# An antibody Fv against a Lokiarchaeota reverse transcriptase-like protein

The target, from a Candidatus Lokiarchaeota archaeon and possibly one domain of a larger protein: MVEPLKIYIDGASRGNPGPASCAYLIQKDGKIIKKEARFLGKKTNNEAEYHGIIMALTRAKKYTNDIVYLHSDSQLAIRQLKGEYKVRAANLRMLFNRVKNLLENFENYKLFHLNRDDEFIKICDKMCNDTLDSQGF

The starting Fv: VH: EVKLLESGGGLVQPGGSQKLSCAASGFDVKDSDMSWVRQAPGKGLEWIGEILNKRGKANYTPSLKDKFIISRDNAKNTLYLQMSKVRSEDTALYYCARETVTGLGYWGQGTTLTVSS VL: DIVMTQAAFSNPVTLGTSASISCRSSKSLSYLFGYSYLYWYLQKPGQSPQLLIYQISNRLSGVPDRFSSSGSGTDFTLRISRVEAEDVGVYYCAQFSRLRYTFGGGTKLEIK

The two are predicted to dock like this:
């Protein structure tokens, strides 16, 4: 049985839109094997979340072609990716299409909404905030 | 409005084959992970398997994988459950369900398959 | 494979009092894979199942706050305060792991 690669995402913006960052971590067998954060410039919260997903799925290709579990505390992003909500904003639609294409690199994937108090989501949240703080925002 | 309507049940002889349908409206089946779940008379729920969005890969409960084939027709917006060599233990109410952000959030009313002994 | 175990019947309750429904997994859901993919469903008489709670303790929109759920490891509990007649039905826990759902056997809520 192949163990899934577990991905946790957060995006943050100070102002909506405003200075934004995204972060992810990749966990396998209970261990964080990669984490990364990036300053995004001026973005909305929703754009930041999608950028985090794109960054994470791009990196995940280096670790597996098989099973990915993607976790986010953004119900909007997860509902859009699961087909519950339409993506109407043109900016989000481009990012949405990039995510859908990246997901095709994996044999199986599942998308989960997690509460903000999840251990790994909190790590990503801190990385986002640290990134914004380092930029003076 | 999301709706799911199962059909294709009825009375079947042991050893036969059957194909159940789930007509969907209010969303595109290709955009959701879709499941089949059955419930034998007086028994609990048993997840049979799912078909994943877009790619259409299916995953099954391991003990059931050689008995069932899940497929879909995106043009007809319809999910299918093909079963072979049916036995009396396959008598059940068969539901299709749509996975949402929170779990199996939408269910049809089910279609009953009865396998005569 | 993870087996979810429930008693077939709850202790009968009087309307307006509290009920508890237990669910036990054969393996730790918190420890083994570091996730909390546990769900509760209600099947009212003659109806299809409906999702009530996801990820152990999160209620779906529209589910009354008299429903609550907690647990970790192998032991999970759904609590219903101030039980109403509409709460009658069979309650199923379910977990997701290894690309599949597994349901408990269901617990029938009975009212005196």
């Amino acid at each position: 049985m192949v163990e899934p690669l577990k991905i946790y995402i957060d995006g943050a913006s100070r102002g909506n839109p405003g200075p934004a960052s995204c972060a992810y971590l990749i966990q396998k067998d209970g261990k964080i094997i990669k984490k990364e954060a990036r300053f995004l410039g001026k973005k909305t919260n929703n754009e930041a979340e999608y950028h985090g997903i794109i960054m994470a799925l791009t990196r995940a290709k280096k670790y597996t072609n098989d099973i990915v579990y993607l976790h986010s505390d953004s119900q909007l992003a997860i509902r859009q990716l699961k087909g519950e909500y339409k993506v109407r904003a043109a900016n989000l639609r481009m990012l949405f299409n990039r995510v859908k294409n990246l997901l095709e690199n994996f044999e199986n994937y599942k998308l989960f909404h997690l509460n903000r108090d999840d251990e790994f989501i909190k790590i990503c949240d801190k990385m986002c905030n640290d990134t914004l703080d380092s930029q003076g925002f | 409005e999301v709706k799911l309507l199962e059909s294709g049940g009825g009375l079947v002889q042991p050893g036969g084959s059957q194909k159940l349908s789930c007509a969907a409206s209010g969303f595109d089946v290709k955009d959701s992970d879709m499941s089949w779940v059955r419930q034998a008379p007086g028994k609990g729920l048993e997840w049979i398997g799912e078909i994943l969005n877009k790619r259409g890969k299916a995953n099954y409960t391991p003990s059931l994988k050689d008995k069932f084939i899940i497929s879909r027709d995106n043009a007809k917006n319809t999910l299918y459950l093909q079963m072979s060599k049916v036995r009396s233990e396959d008598t059940a109410l068969y539901y299709c369900a749509r996975e949402t952000v929170t779990g199996l959030g939408y269910w049809g009313q089910g279609t009953t398959l009865t396998v005569s002994s | 494979d993870i087996v979810m175990t429930q008693a077939a019947f709850s202790n009968p309750v009087t309307l307006g009092t509290s009920a508890s429904i237990s669910c036990r997994s054969s393996k730790s859901l918190s420890y083994l894979f570091g996730y909390s993919y546990l769900y509760w469903y209600l099947q009212k008489p003659g109806q299809s199942p409906q999702l009530l709670i996801y990820q152990i303790s999160n209620r779906l929109s529209g589910v009354p706050d008299r429903f609550s759920s907690s647990g970790s490891g192998t032991d999970f509990t759904l609590r219903i305060s101030r039980v109403e007649a509409e709460d009658v039905g069979v309650y199923y826990c379910a977990q997701f792991s290894r690309l599949r759902y597994t349901f408990g056997g269901g617990t029938k809520l009975e009212i005196k």

The site spans a strand surface that includes Tyr69, His71 and Asn108 to Leu114, together with neighboring helices and loops around Lys82 and Glu104. Antibody residues are labeled HC (heavy chain) or LC (light chain) and numbered sequentially along each chain; unlabeled residues belong to the target. All structures here are models, and every effect on binding is a prediction drawn from them.

Each mutant is built on the current lead, initially the starting Fv, and compared with it.

## CDR-H2 and CDR-L1 along the strands

The mutant combining HC K57L and LC F33W ranks about level with the starting Fv and is not kept. HC Lys57 forms a salt bridge with Glu107 and lies against Asn108, whereas leucine only grazes them. HC Arg55 also loses its bridge to Glu107, and HC Asn59 its hydrogen bond to Asn108. LC Trp33 retains the backbone hydrogen bond to Lys6 and adds packing on Glu3. Gains and losses may cancel, or both may be small.

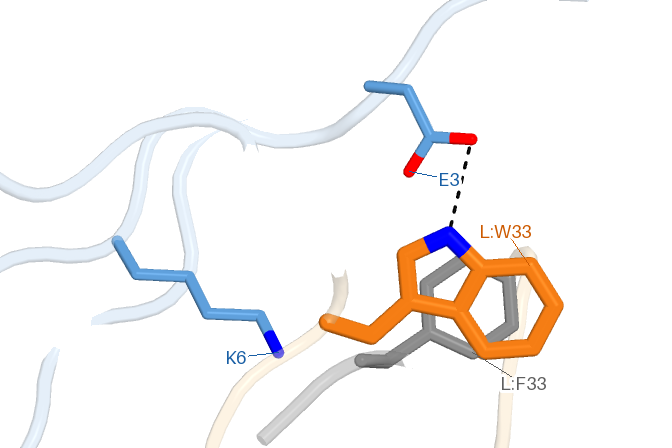
LC F33W near target Glu3 and Lys6, with the old side chain gray, the new one orange and target residues blue. Here and below, any dashes link polar atoms that lie close in one sampled model; the description keeps to bonds found in a majority of the models.

HC L52F leaves the ranking essentially unchanged and is set aside. Leucine rests on Asn108, and the larger ring reaches Lys110 as well. Meanwhile HC Lys57 and HC Asn59 lose their contacts with Asn108, and HC Arg98 its hydrogen bond to the Gly83 backbone, perhaps offsetting the gain.

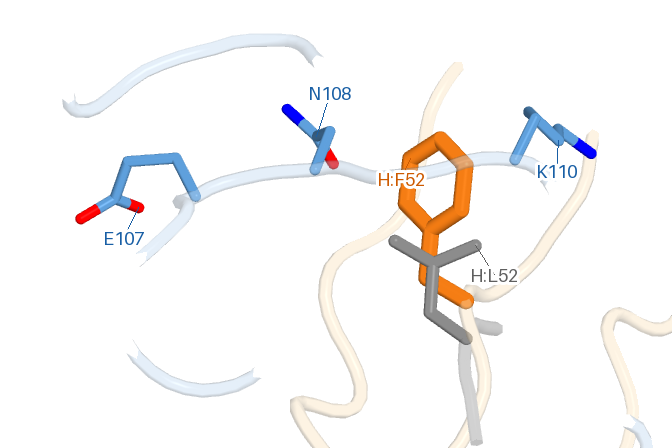
HC L52F beside target Glu107, Asn108 and Lys110.

With LC Y37W, the Fv is far less likely to bind, by the model. The tyrosine nestles against Tyr69, His71 and Phe112 and hydrogen-bonds to His71. The tryptophan mutant yields no reliable docked structure, so crowding by the larger ring is only a guess. Tyrosine stays.

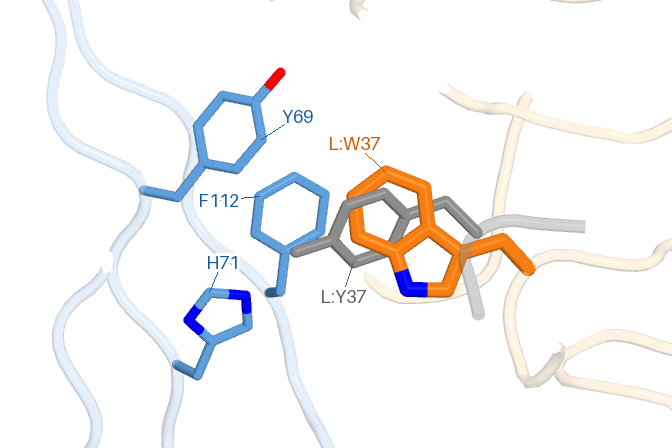
LC Y37W with target Tyr69, His71 and Phe112.

## CDR-H3 and the light-chain contacts

HC V101I together with LC F33N is favored by the calculation and becomes the current lead. HC Val101 packs against Ile78, Arg79 and His113, with a backbone hydrogen bond to Glu84. Isoleucine preserves all of this and, being one carbon larger, also reaches Gln75. LC Asn33 gives up the backbone hydrogen bond to Lys6 and hardly meets that residue. Fuller packing is a plausible explanation, but neither replacement can be credited separately.

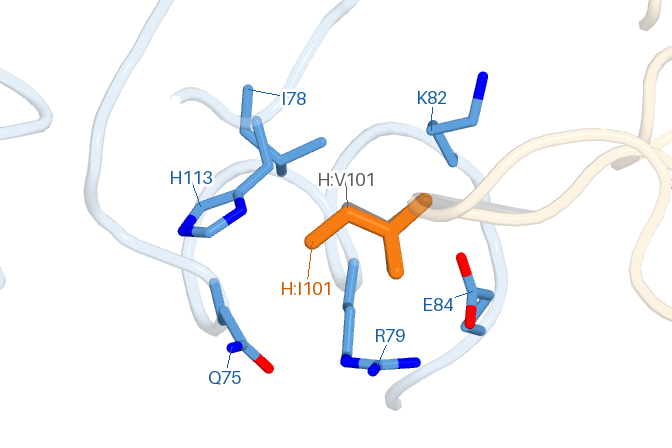
HC V101I among target Gln75, Ile78, Arg79, Lys82, Glu84 and His113.

LC L99F ranks worse, so leucine remains. Leucine contacts Ile67 and Asn108, and phenylalanine adds Tyr69 and Lys110. These contacts do not explain the decline; touching more residues need not mean fitting better.

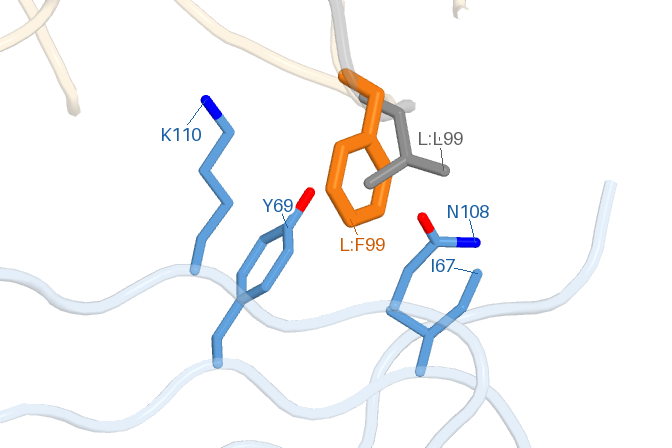
LC L99F against target Ile67, Tyr69, Asn108 and Lys110.

The LC F96V mutant is expected to be a weaker binder and is dropped. The ring covers Tyr69, Lys110 and Phe112, while valine, probably too short, makes no lasting contact. A new backbone hydrogen bond from LC Arg98 to Tyr69 and packing of LC Leu99 on Lys110 apparently fail to compensate.

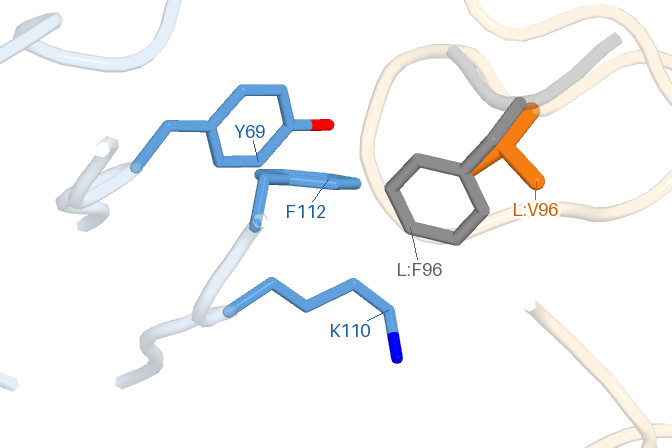
LC F96V facing target Tyr69, Lys110 and Phe112.

The calculation is indifferent to LC Y37F, and the current lead stands. Without the hydroxyl, the hydrogen bond to His71 disappears and the ring packs only on Phe112, while LC Tyr31 picks up contact with His71. Alongside the tryptophan result, this suggests that ring size matters more than the hydroxyl.

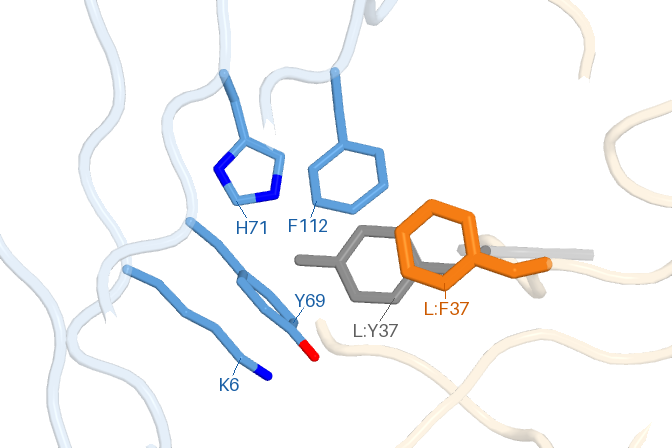
LC Y37F with target Lys6, Tyr69, His71 and Phe112.

## The heavy chain around Lys82 and Tyr109

HC N53P ranks better and is carried forward. In the current lead the asparagine only brushes Tyr109, and proline is similarly light on Lys100, Glu104 and Tyr109. The gains appear elsewhere: HC Ser32 hydrogen-bonds to the Lys82 backbone, and HC Asp33 forms a salt bridge with Lys82. Proline restricts backbone motion, so it may help by shaping the loop.

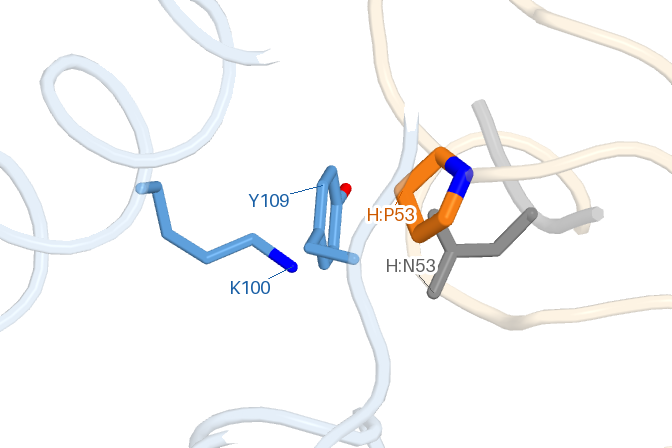
HC N53P near target Lys100 and Tyr109.

HC D33F is expected to give a much stronger binder, and it becomes the current lead. Aspartate bridges to Lys82 and Lys110; phenylalanine instead packs against both and against Tyr109 and Leu111. HC Thr100 gains a backbone hydrogen bond to Lys82 as HC Ser32 loses its bond to that residue. Lysine has a long hydrocarbon stem, so a patch that looks charged can offer considerable nonpolar surface. Covering it seems to be worth more than the aspartate's salt bridges, especially since HC Glu50 and HC Glu99 still supply countercharges.

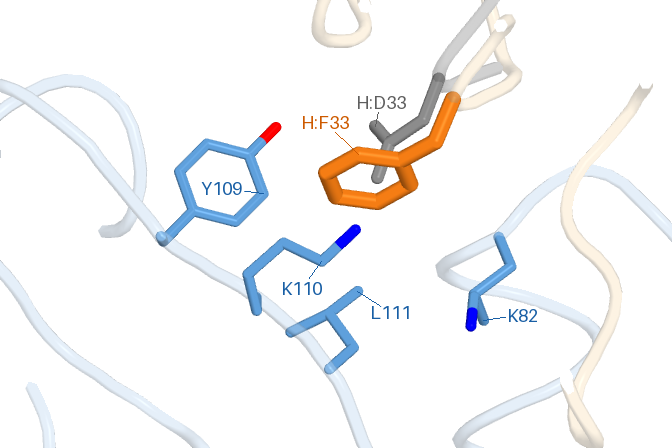
HC D33F against target Lys82, Tyr109, Lys110 and Leu111.

## CDR-H3 beside Ile78 and Arg79

The pair HC L52H and HC I101D is strongly disfavored by the calculation and is discarded. HC His52 trades packing on Asn108 and Tyr109 for a hydrogen bond to Asn108, and HC Arg55 gains packing on Glu104. HC Asp101 keeps most of isoleucine's contacts, hydrogen-bonds to Gln75 and bridges to Arg79, but brings its negative charge close to Glu84. Repulsion and the cost of stripping water from a carboxylate may outweigh the new bonds, although the histidine could share responsibility.

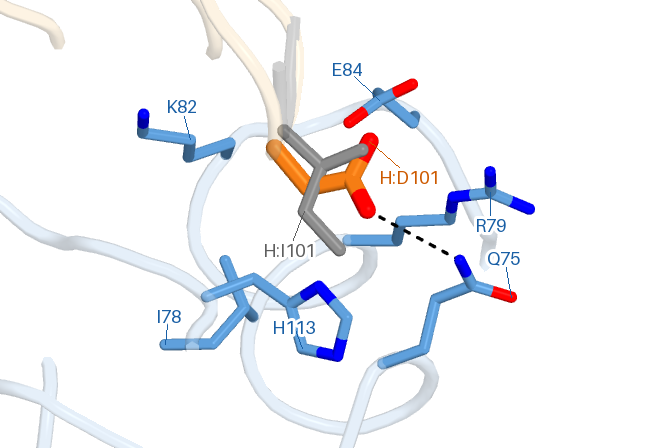
HC I101D among target Gln75, Ile78, Arg79, Lys82, Glu84 and His113.

On its own, HC I101N ranks far worse, and isoleucine is retained. The model cannot place this mutant with confidence, so there are no new contacts to compare with isoleucine's packing on Gln75, Ile78, Arg79 and His113. Asparagine is uncharged, which suggests that polarity itself is unwelcome here.

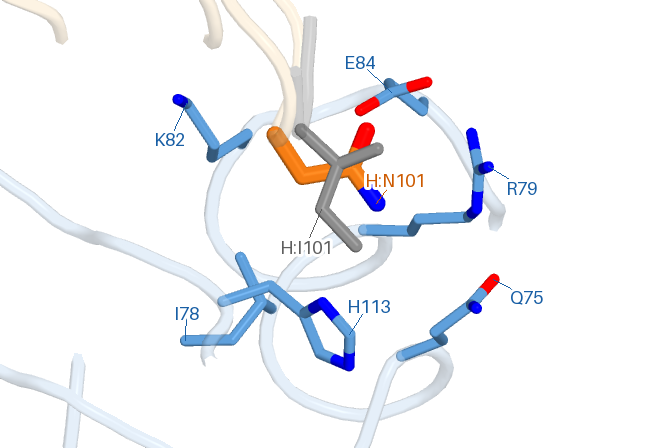
HC I101N, laid onto the earlier design's pose, with target Gln75, Ile78, Arg79, Lys82, Glu84 and His113.

## The surface around Lys110

HC F33G makes the Fv much less likely to bind, by the model, and is not adopted. Glycine has no side chain to replace the ring's packing on Lys82 and Tyr109 to Leu111. HC Leu52 also loses Tyr109, and LC Tyr37 loses Tyr69. The return of the HC Ser32 bond to Lys82 and the HC Arg55 bridge to Glu107 is evidently too little. The earlier gain therefore seems to come from the ring itself, beyond simply removing aspartate.

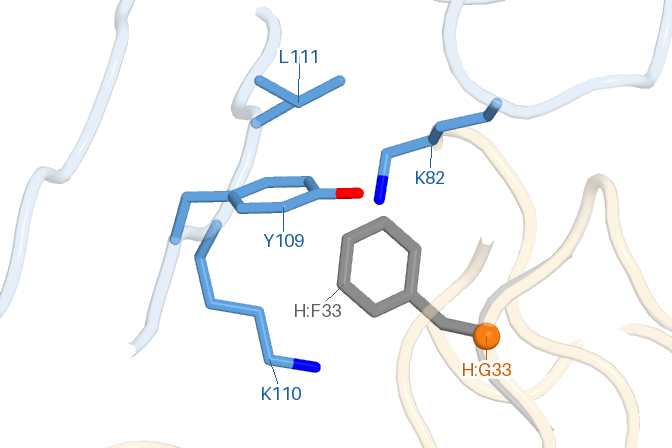
HC F33G facing target Lys82, Tyr109, Lys110 and Leu111.

Combining HC E99V with LC F96N gives what is expected to be a far weaker binder, so neither is kept. HC Val99 forfeits the salt bridges to Lys82 and Lys110 and scarcely reaches Lys82. LC Asn96 touches and hydrogen-bonds to Lys110 but abandons Tyr69 and Phe112. HC Phe33 loses Lys110 too, and LC Asn58 its bond to Asn115, while LC Ser97 gains a backbone bond to Tyr69 and LC Arg98 a bridge to Glu3. Losing charge pairing and aromatic cover together probably explains the drop, in unknown proportions.

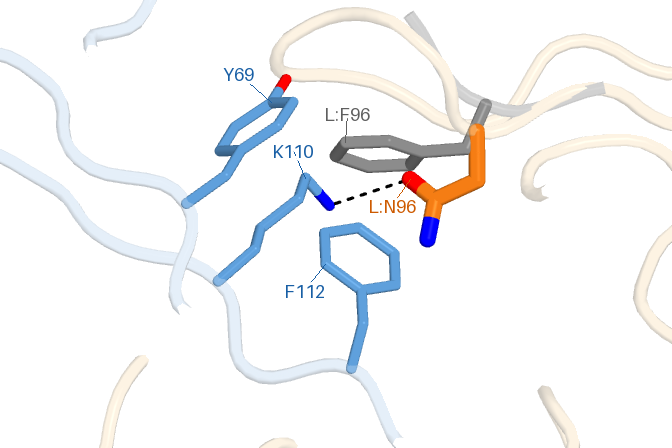
LC F96N with target Tyr69, Lys110 and Phe112.

## Contacts toward the flanks

The mutant carrying HC P53Y and LC Y39D ranks much worse and goes no further. Where proline makes only glancing contact, HC Tyr53 packs on Lys100 and Tyr109 and hydrogen-bonds to the Leu81 backbone. LC Tyr39 just skims Phe112, and aspartate has no persistent contact. These changes hardly account for so large a decline. Lost loop rigidity or a charge near the junction of the two antibody chains could be involved.

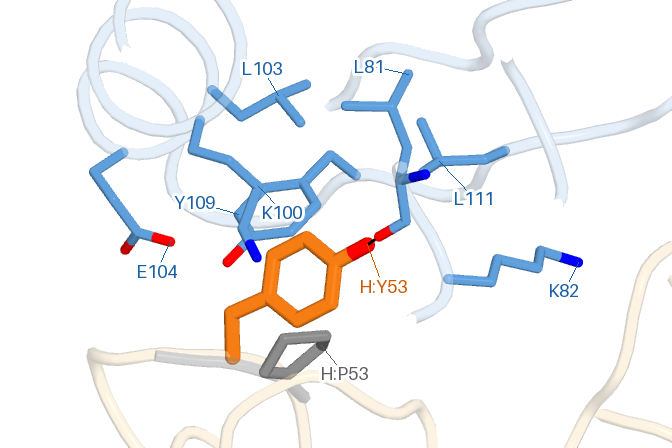
HC P53Y near target Leu81, Lys82, Lys100, Leu103, Glu104, Tyr109 and Leu111.

HC K54S with LC R98Y ranks much the same, leaving the current lead in place. HC Ser54 keeps lysine's contact with Glu104 but loses its hydrogen bond to Asn101. LC Tyr98 rests on Met1, as arginine does. Neither positive charge appears essential.

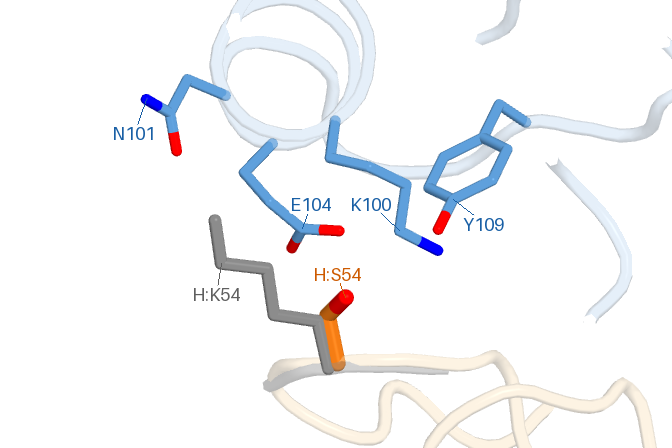
HC K54S beside target Lys100, Asn101, Glu104 and Tyr109.

HC F33L plus LC Y35R is disfavored by the calculation and is not carried forward. Of the ring's partners, HC Leu33 retains only Lys110. LC Tyr35 barely meets Leu114 and Asp118, whereas arginine packs on Leu114, bridges to Asp118 and hydrogen-bonds to Tyr8. LC Asn33 also gains a backbone bond to Lys6. Reduced packing at HC position 33 is the likelier cause, given the glycine result, but the arginine's own effect remains unknown.

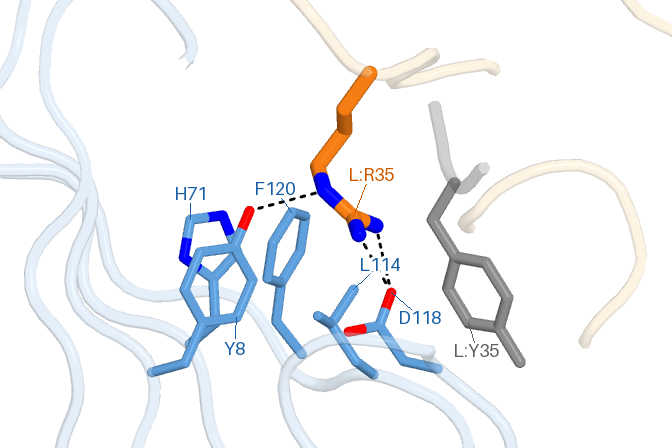
LC Y35R, with the old binder laid onto the new pose, near target Tyr8, His71, Leu114, Asp118 and Phe120.

LC Y31K makes no clear difference to the ranking, and tyrosine stays. It only grazes Lys6, and the replacement lysine makes no stable contact, so little seems to be at stake.

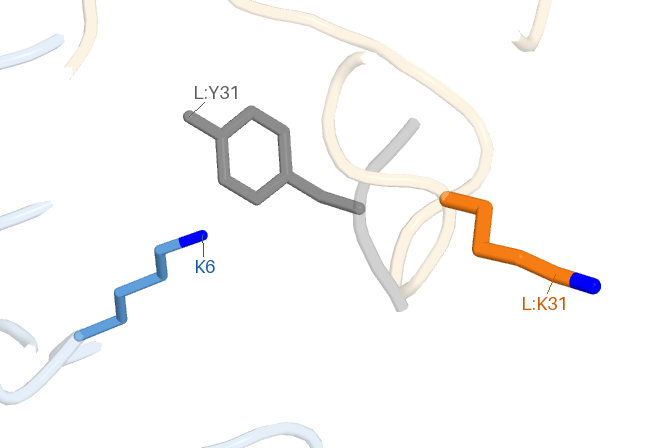
LC Y31K near target Lys6.

## The resulting interface

The best design overall carries HC D33F, HC N53P, HC V101I and LC F33N. It ranks far better than the starting Fv, and its predicted interface is confident.

Its sequence: VH: EVKLLESGGGLVQPGGSQKLSCAASGFDVKDSFMSWVRQAPGKGLEWIGEILPKRGKANYTPSLKDKFIISRDNAKNTLYLQMSKVRSEDTALYYCARETITGLGYWGQGTTLTVSS VL: DIVMTQAAFSNPVTLGTSASISCRSSKSLSYLNGYSYLYWYLQKPGQSPQLLIYQISNRLSGVPDRFSSSGSGTDFTLRISRVEAEDVGVYYCAQFSRLRYTFGGGTKLEIK

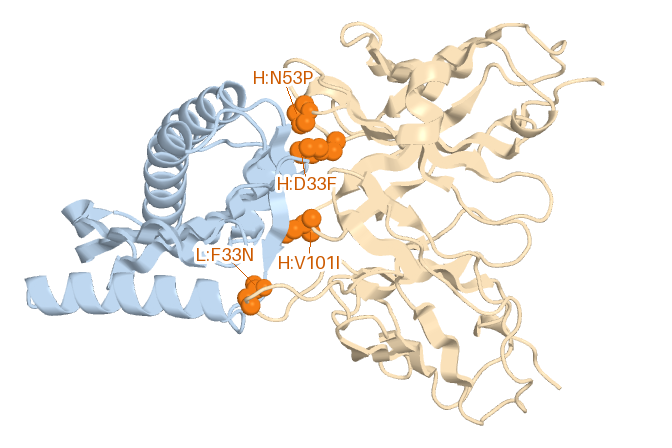
The whole final complex, with the target pale blue, the binder pale orange and side chains that differ from the start as orange spheres.

The predictions favor well-fitted nonpolar side chains at a few main positions. HC position 33 prefers phenylalanine across Lys82, Tyr109, Lys110 and Leu111. HC position 101 suits a branched hydrophobic residue against Ile78, Arg79 and His113. On the Tyr69 and Phe112 surface, LC position 96 favors phenylalanine and LC position 37 accepts tyrosine or phenylalanine. Leucine at LC position 99 and proline at HC position 53 complete the preferred set.

Around this packing, the modeled complex pairs HC Glu50 and HC Glu99 with Lys110, HC Glu99 also with Lys82, and HC Arg55 and HC Lys57 with Glu104 and Glu107, although none of these charges is tested alone. LC positions 31 and 98 and HC position 54 appear tolerant.

The calculations argue against shrinking HC Phe33 or LC Phe96, putting a polar residue at HC position 101, or enlarging LC position 37 to tryptophan or LC position 99 to phenylalanine. They also caution against giving up well-placed packing merely to add hydrogen bonds or salt bridges.